Fitting a nanobody to a Burkholderia phage portal protein

How does a binder cover a surface that is partly oily and partly charged? This site on a phage portal protein from Burkholderia mixes hydrophobic side chains with acidic residues, an arginine and exposed loop backbone. A nanobody must bury the nonpolar parts without leaving polar groups short of partners.

Target sequence: MSAAACILYSDVPERLLVSAIRHRDGVTEADLIAFDECPFSGEITETEHGTQIAFPWPRNRTMRHAIGDWLTHHGINFAVVM

Starting nanobody: QVQLQESGGGLVQAGGSLRLSCAASGNSISNYDMGWYRQAPGKEREFVAAILVFGKTNYADSVKGRFTISRDNAKNTVYLQMNSLKPEDTAVYYCASNYYDYWGQGTQVTVSS

Computed backbone of the complex, before any changes:
Amino acid sequence: MSAAACILYSDVPERLLVSAIRHRDGVTEADLIAFDECPFSGEITETEHGTQIAFPWPRNRTMRHAIGDWLTHHGINFAVVM
Amino acid sequence: QVQLQESGGGLVQAGGSLRLSCAASGNSISNYDMGWYRQAPGKEREFVAAILVFGKTNYADSVKGRFTISRDNAKNTVYLQMNSLKPEDTAVYYCASNYYDYWGQGTQVTVSS
Repeated sequence: MSAAACILYSDVPERLLVSAIRHRDGVTEADLIAFDECPFSGEITETEHGTQIAFPWPRNRTMRHAIGDWLTHHGINFAVVM
Repeated sequence: QVQLQESGGGLVQAGGSLRLSCAASGNSISNYDMGWYRQAPGKEREFVAAILVFGKTNYADSVKGRFTISRDNAKNTVYLQMNSLKPEDTAVYYCASNYYDYWGQGTQVTVSS
């Protein structure tokens, strides 16, 4: 599965960042972030266009709805990248 | 690849408790976000709870304060402790991994009034 729901770090409301937990995975070296009530961890990456967060975008519709609804509930625009 | 098997469902009276188990085989679940989902008759499958790879837990509003997700990495098993059960919790419960689109077979929970 290579699809991701990508957001700009700068688009995350500050209220969500205050309670978020960041963790660098010692095995995969991924820079992870977890938000309250979000069903998946996001991966933080630096790009030429700024800091992004990538969430899983699974094939399963229920899992997609879980992450998509969370993003939409908080007014965060996202793009699916294949 | 990971195979998931749910167990622990059954018939329980409202106000009662059940603990569901999700035993994983194959890869270690410690490397993945794991979740519980449920589907009531005639309804779409919905998110219930997640435990993220570094231990943060998240819950749907309808179960907060009543359900607790946990993980035992040594047993490669995820649990859902369900307390203060209501008839509205009646559903087939599935565990799932976000990285491989794997689902378990499901376990039926029936809460009688």

Every structure here, and every gain, loss or tie, is a computed estimate rather than a measurement. Numbering runs sequentially along each chain and follows no antibody scheme.

At the start, the binder's CDR2 loop lies against target Ile21, His23, Leu32 and Ala34 and, together with CDR1, meets the target loop from Phe35 to Ser41. The binder's framework and CDR3 reach target Arg59 through Ala66. Each round alters the running best, initially this starting design, and is judged against it. All substitutions are in the binder.

Problem. Is the D33I variant, altered in CDR1, worth pursuing for predicted binding?

Solution. No, it is predicted to bind far worse. Binder Asp33 rests against target Phe40 and hydrogen-bonds to both the side chain and backbone of Ser41. Isoleucine's side chain cannot make those bonds, a likely reason that the variant has no reliable modelled placement.

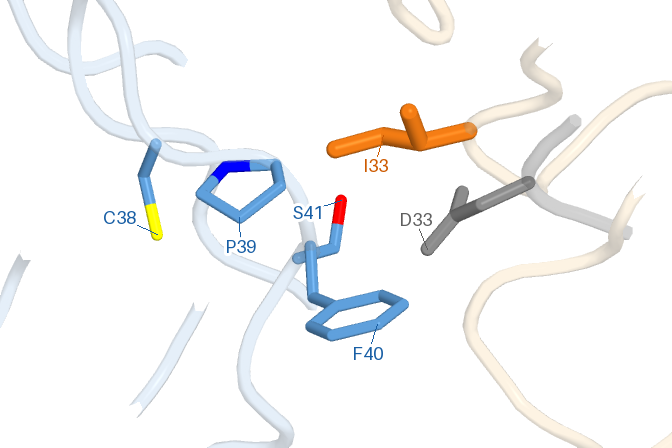
D33I beside target Phe40 and Ser41, with the old side chain gray, the new one orange and target residues blue. Here and below, any dashes link polar atoms that lie close in one sampled model; only those that persist from model to model count as bonds in the text.

Problem. True or false: with L52D in CDR2, the binder is no longer predicted to bind as well as the running best.

Solution. True, the expected binding is much weaker. Binder Leu52 lies against target Ala34 and Phe40, whereas the aspartate variant settles into no dependable arrangement. Burying a charge between nonpolar groups is probably too costly.

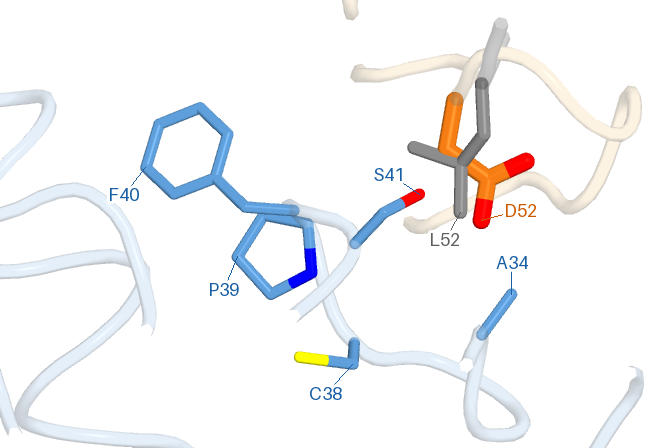
L52D with target Ala34, Pro39 and Phe40.

Problem. Where does F54P, in CDR2, stand relative to the running best in predicted binding?

Solution. Far ahead, and it becomes the running best. Binder Phe54 touches target Ile21, His23, Leu32 and Ala34. Proline keeps all but Leu32, which binder Val53 takes over. Binder Lys56 gains a hydrogen bond to the backbone of target Ser19, while binder Arg45 leaves target Thr62. A compact residue may let CDR2 sit more comfortably against these strands.

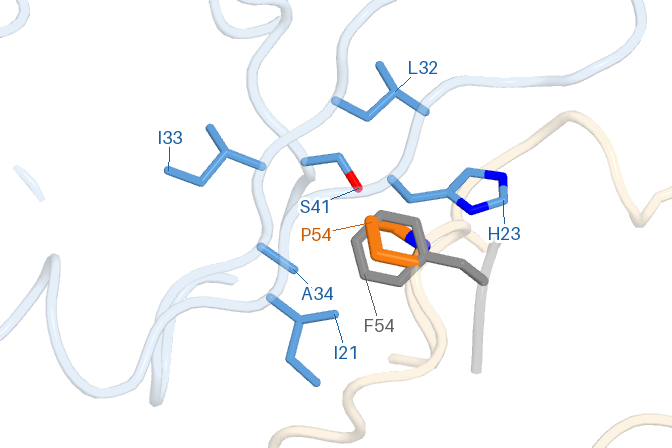
F54P with target Ile21, His23, Leu32 and Ala34.

Problem. Classify N98S, in CDR3, as affinity-enhancing, affinity-reducing or neutral in the prediction.

Solution. Its predicted effect is about neutral, so Asn98 stays. Asparagine and serine both lean on target Phe40, suggesting that this contact does not need the amide.

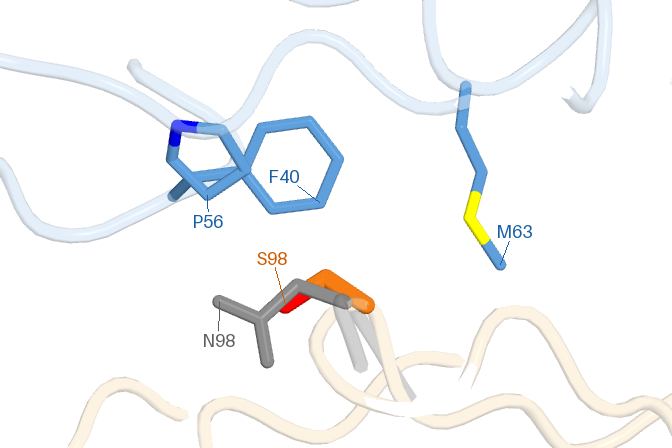
N98S with target Phe40, Pro56 and Met63.

Problem. Does computed binding make S97D, also in CDR3, worth pursuing?

Solution. No, computed binding is worse. Serine and aspartate both only graze target Met63. The backbone of binder Arg45 gains a hydrogen bond to target Thr62, and binder Asn58 meets target Cys38, but binder Asp33 loses its packing against target Phe40. The cost therefore seems indirect.

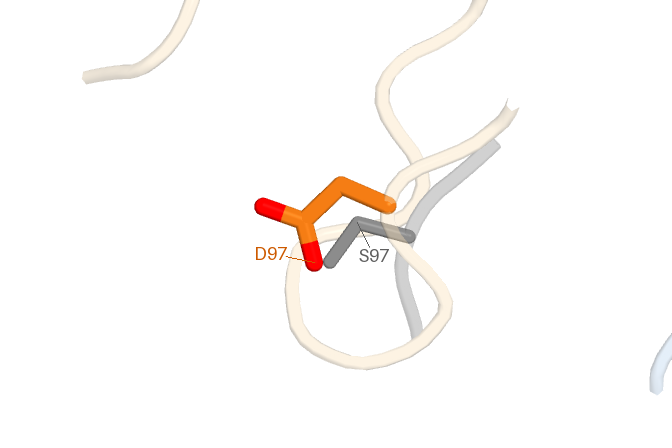
S97D, with no target residue close enough to draw.

Problem. True or false: with S97L, modelled binding falls short of the running best.

Solution. True, it falls far short in the model. Leucine also just brushes target Met63. The binder's Arg45 backbone and Asp101 gain hydrogen bonds to target Thr62 and Asn60 respectively, yet binder Asp33 again slips off target Phe40. Since charged and oily replacements share this loss, extra bulk at 97 may disturb the binder's own shape.

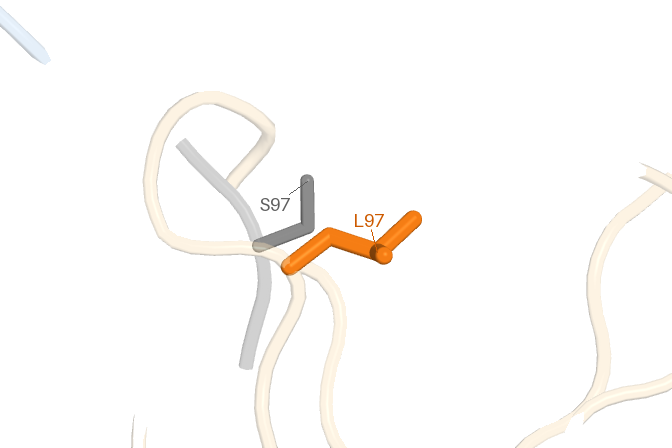
S97L, with no target residue within drawing range.

Problem. Where does L52V place the binder in expected binding?

Solution. Far behind the running best. Valine keeps target Phe40 but trades Ala34 for Pro39. Binder Pro54 also loses Ala34, and binder Asn58 loses its hydrogen bond to the target Phe35 backbone. A new bond from the binder's Val53 backbone to target Ser41 and relief of a like-charge pairing do not compensate. Valine may be too short to span Ala34 and Phe40.

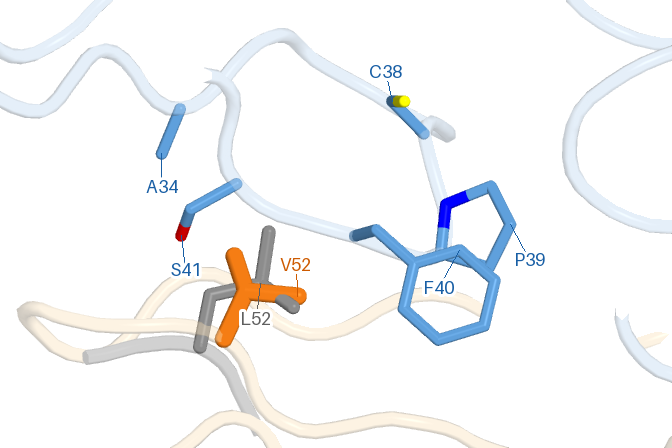
L52V with target Ala34, Pro39 and Phe40.

Problem. Classify the predicted affinity effect of A50L, L52V and K56R in CDR2, combined with N98F in CDR3.

Solution. Strongly affinity-reducing in the prediction, with no trustworthy placement. In the running best, binder Ala50 touches target Pro39, Leu52 and Asn98 touch target Phe40, and Lys56 forms a salt bridge with target Asp36. Larger side chains may crowd this region, but L52V already fares badly alone, so the other substitutions cannot be judged individually.

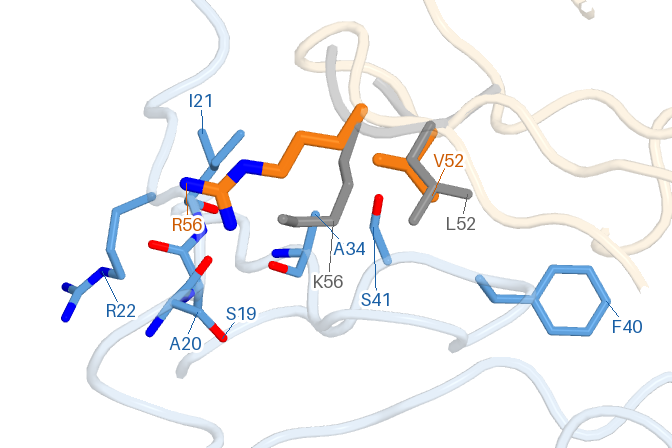
K56R and L52V laid onto the earlier design's pose, near target Ser19, Ile21, Ala34 and Phe40.

Problem. Is P54Y worth pursuing on predicted binding?

Solution. No, it is expected to bind far less well. Tyrosine keeps target His23, reaches Leu32 and hydrogen-bonds to Asp25, but gives up proline's contacts with Ile21 and Ala34. Phenylalanine also trails proline here, so a large aromatic ring seems a poor fit even when it adds a hydrogen bond.

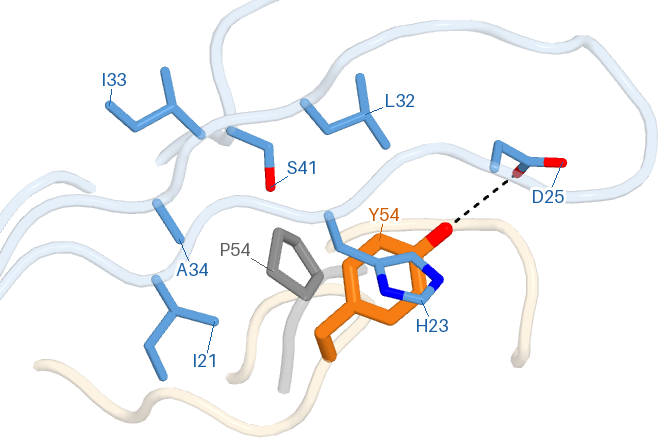
P54Y with target Ile21, His23, Asp25 and Leu32.

Problem. True or false: L52E leaves the binder with weaker predicted binding than the running best.

Solution. True, the prediction is much weaker. Glutamate touches target Pro39 and Phe40 and hydrogen-bonds to the Phe40 backbone, but loses leucine's contact with Ala34. Binder Pro54 now meets target Ser41, and binder Asp101 bonds to the target Arg59 backbone. These additions apparently cannot pay for putting a carboxylate in a nonpolar spot.

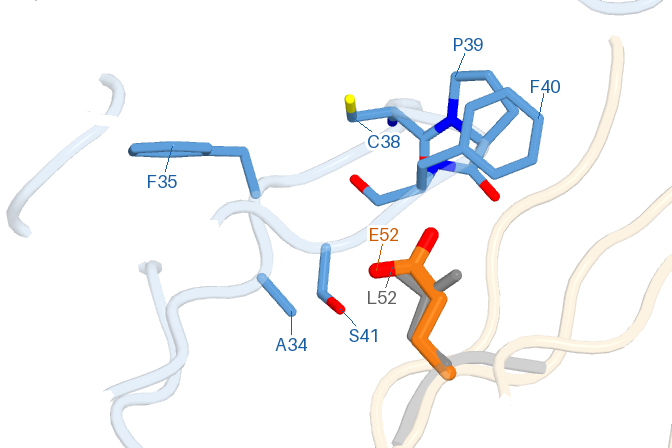
L52E with target Ala34, Pro39, Phe40 and Ser41.

Problem. Where does a variant combining A50N, P54G, N58S and S97N stand in modelled binding?

Solution. Far behind the running best, and its position on the target is uncertain. The substitutions affect binder Ala50 on target Pro39, Pro54 on the target strands, Ser97 near target Met63, and Asn58, which hydrogen-bonds to the backbone of target Phe35, Glu37 and Cys38. Lost packing, a looser loop or added bulk could each contribute, and this round cannot separate them.

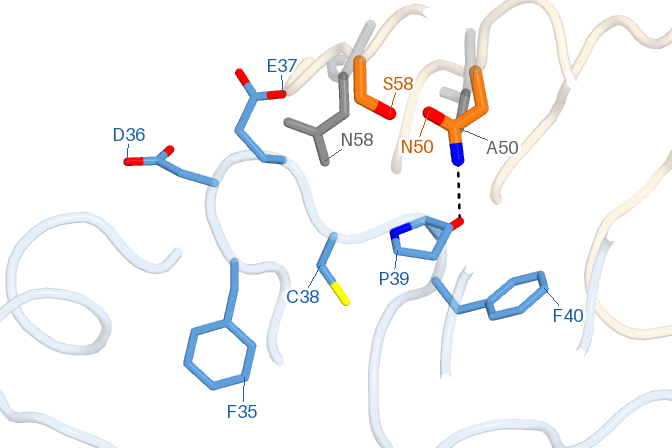
N58S and A50N beside the target loop from Phe35 to Phe40.

Problem. Classify L52I by its expected effect on affinity.

Solution. It is expected to reduce affinity sharply. No reliable arrangement emerges to replace leucine's contacts with target Ala34 and Phe40. Isoleucine matches leucine in size but, like valine, branches next to the backbone. Shape therefore appears to matter as well as hydrophobicity.

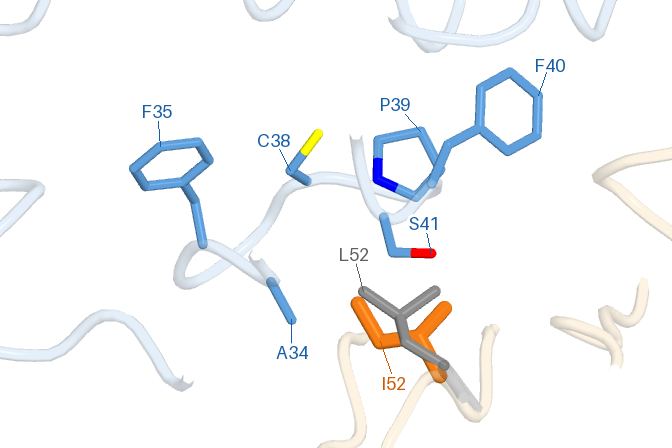
L52I with target Ala34, Pro39 and Phe40.

Problem. Is L52D worth pursuing for predicted binding now that the binder carries Pro54?

Solution. No, it is again predicted to bind far worse, with no dependable placement. Changing position 54 evidently does not make a short, charged side chain suitable between target Ala34 and Phe40.

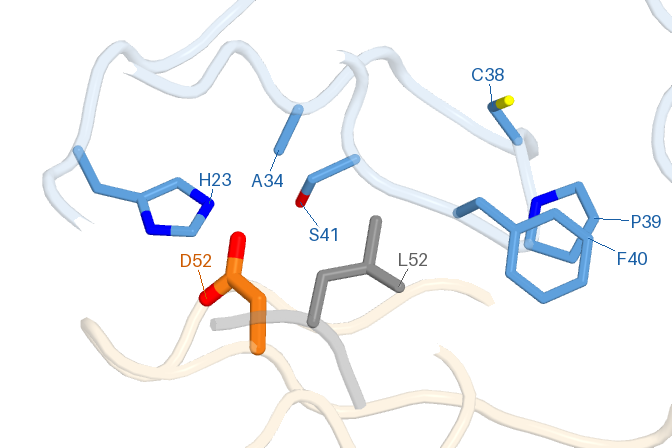
L52D with target His23, Ala34 and Phe40.

Problem. True or false: with I29V in CDR1, V53I and P54S in CDR2, and N98S in CDR3, computed binding drops below the running best.

Solution. False, computed binding improves, and the whole set is carried forward. Binder position 29 has no steady target contact before or after. Ile53 keeps valine's contact with target Leu32, and Ser98 stays on target Phe40. Ser54 retains His23 but loses Ile21 and Ala34 on the target, while binder Lys56 loses its bond to target Ser19. These contacts do not explain the gain. N98S alone is about neutral in the earlier round, and no single substitution can take the credit.

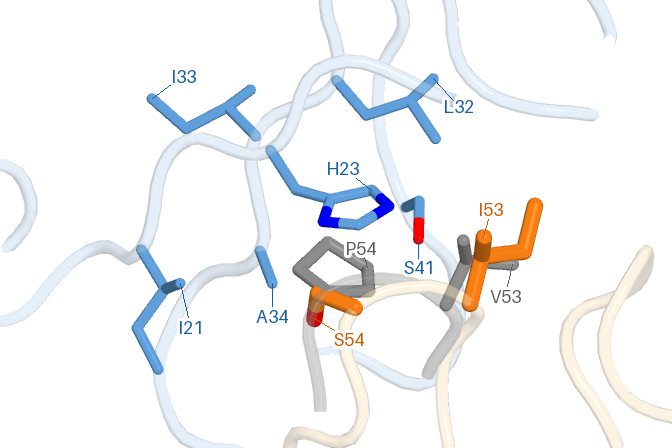
P54S and V53I with target Ile21, His23, Leu32 and Ala34.

Problem. Where does D33S stand against the running best in predicted binding?

Solution. Far behind, without a convincing placement. Binder Asp33 now packs against target Phe40 and Ser41 and still hydrogen-bonds to the Ser41 side chain and backbone. Serine is polar but shorter and uncharged, so it probably cannot reproduce the carboxylate's bonding.

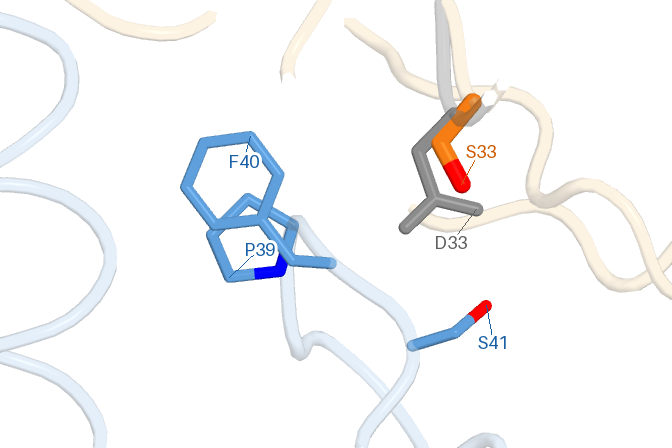
D33S laid onto the earlier design's pose, beside target Pro39, Phe40 and Ser41.

Problem. Classify D33Y as affinity-enhancing, affinity-reducing or neutral in the model.

Solution. Strongly affinity-reducing in the model, again with no reliable placement. A ring could in principle stack on target Phe40, but tyrosine would carry its hydroxyl well beyond where aspartate meets target Ser41. Together with isoleucine and serine, it suggests a need for a short, well-placed hydrogen-bond acceptor.

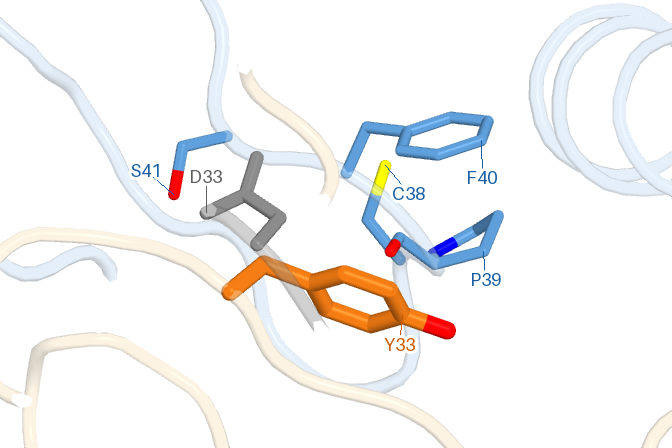
D33Y with target Cys38, Pro39, Phe40 and Ser41.

Problem. Is T57P, in CDR2, worth pursuing for expected binding?

Solution. Yes, it is predicted to bind better and becomes the running best. Neither threonine nor proline touches the target steadily, though binder Lys64 gains packing against target Glu37. Proline restricts the backbone and may steady the stretch carrying binder Lys56 and Asn58, but the contacts alone do not establish this.

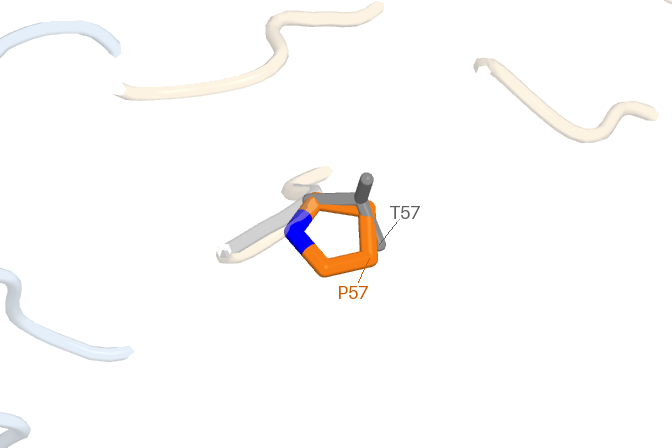
T57P, with no target residue near enough to draw.

Problem. True or false: with Y100T in CDR3, the binder is no longer expected to match the running best in binding.

Solution. False, it is expected to bind better, and Thr100 is kept. Tyrosine only skims target Met63, and threonine skims Asn60 and Met63. Binder Asp101 gains a salt bridge with target Arg59, while binder Trp103 loses target Met63. Removing the bulky ring may let CDR3 bring the opposite charges together.

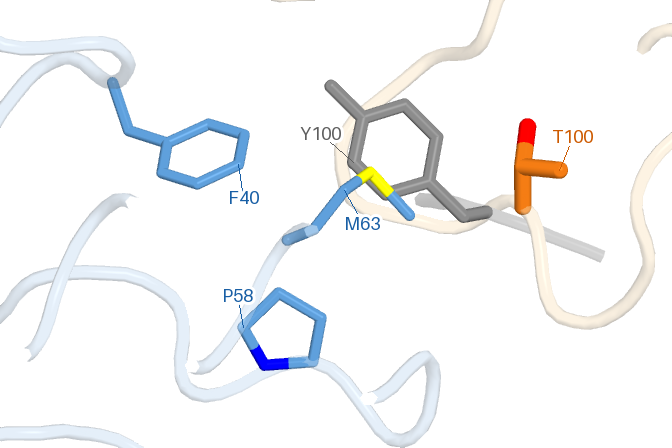
Y100T with target Phe40, Pro58 and Met63.

Problem. Where does N58G stand relative to the running best in computed binding?

Solution. About level, so Asn58 stays. Glycine gives up asparagine's hydrogen bonds to the backbone of target Phe35, Glu37 and Cys38 and only grazes Glu37. The Asp101 salt bridge and binder Ala96's contact with target Met63 also go. In exchange, the binder's Tyr59 backbone bonds to target Glu37, binder Lys56 and Trp103 regain target Ser19 and Met63 respectively, and binder Asp61 no longer sits near the like-charged Glu37. The gains plausibly offset the losses.

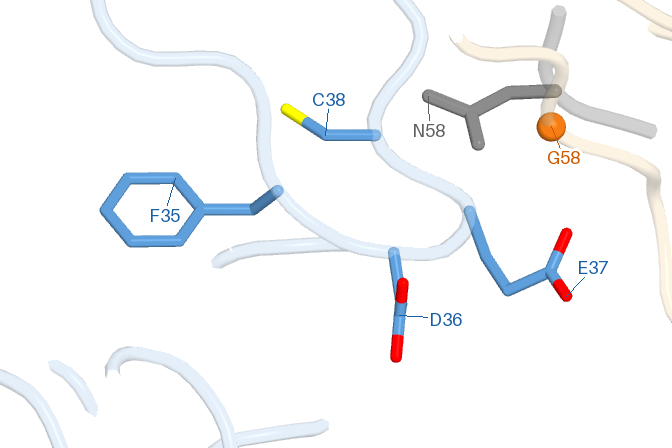
N58G with target Phe35, Asp36, Glu37 and Cys38.

The best design overall carries I29V, V53I, F54S, T57P, N98S and Y100T. It is predicted to bind far better than the starting nanobody, and its interface is modelled with confidence.

Final nanobody: QVQLQESGGGLVQAGGSLRLSCAASGNSVSNYDMGWYRQAPGKEREFVAAILISGKPNYADSVKGRFTISRDNAKNTVYLQMNSLKPEDTAVYYCASSYTDYWGQGTQVTVSS

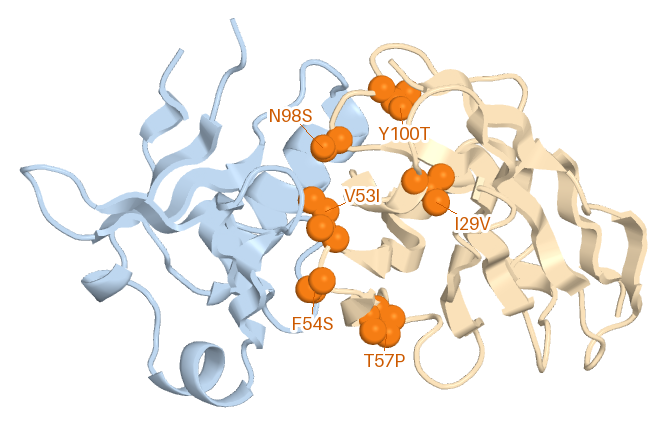
The whole final complex, with the target pale blue, the binder pale orange and side chains that differ from the start as orange spheres.

What does this target want from a binder? Above all, the predictions favor aspartate at binder position 33, bonding to target Ser41, and leucine at 52, spanning target Ala34 and Phe40. Every replacement tried at either position fares far worse. They also favor a compact proline or serine at 54 beside target His23, a branched hydrophobic residue at 53 on target Leu32, proline at 57, serine at 97 and threonine at 100. Position 98 accepts asparagine or serine, and 58 accepts asparagine or glycine.

Around this core, the favored model pairs binder Lys56, Lys64 and Asp101 with target Asp36, Glu37 and Arg59 respectively. Binder Phe47 and Ala50 cover target Pro39, while binder Tyr37, Arg45 and Trp103 meet target Thr62. None of these binder residues is tested alone.

The predictions argue against acidic or beta-branched side chains at 52, aromatic rings at 54, added bulk at 97, and giving up the carboxylate at 33. They favor preserving the fit around target Phe40 and Ser41 over collecting extra hydrogen bonds elsewhere.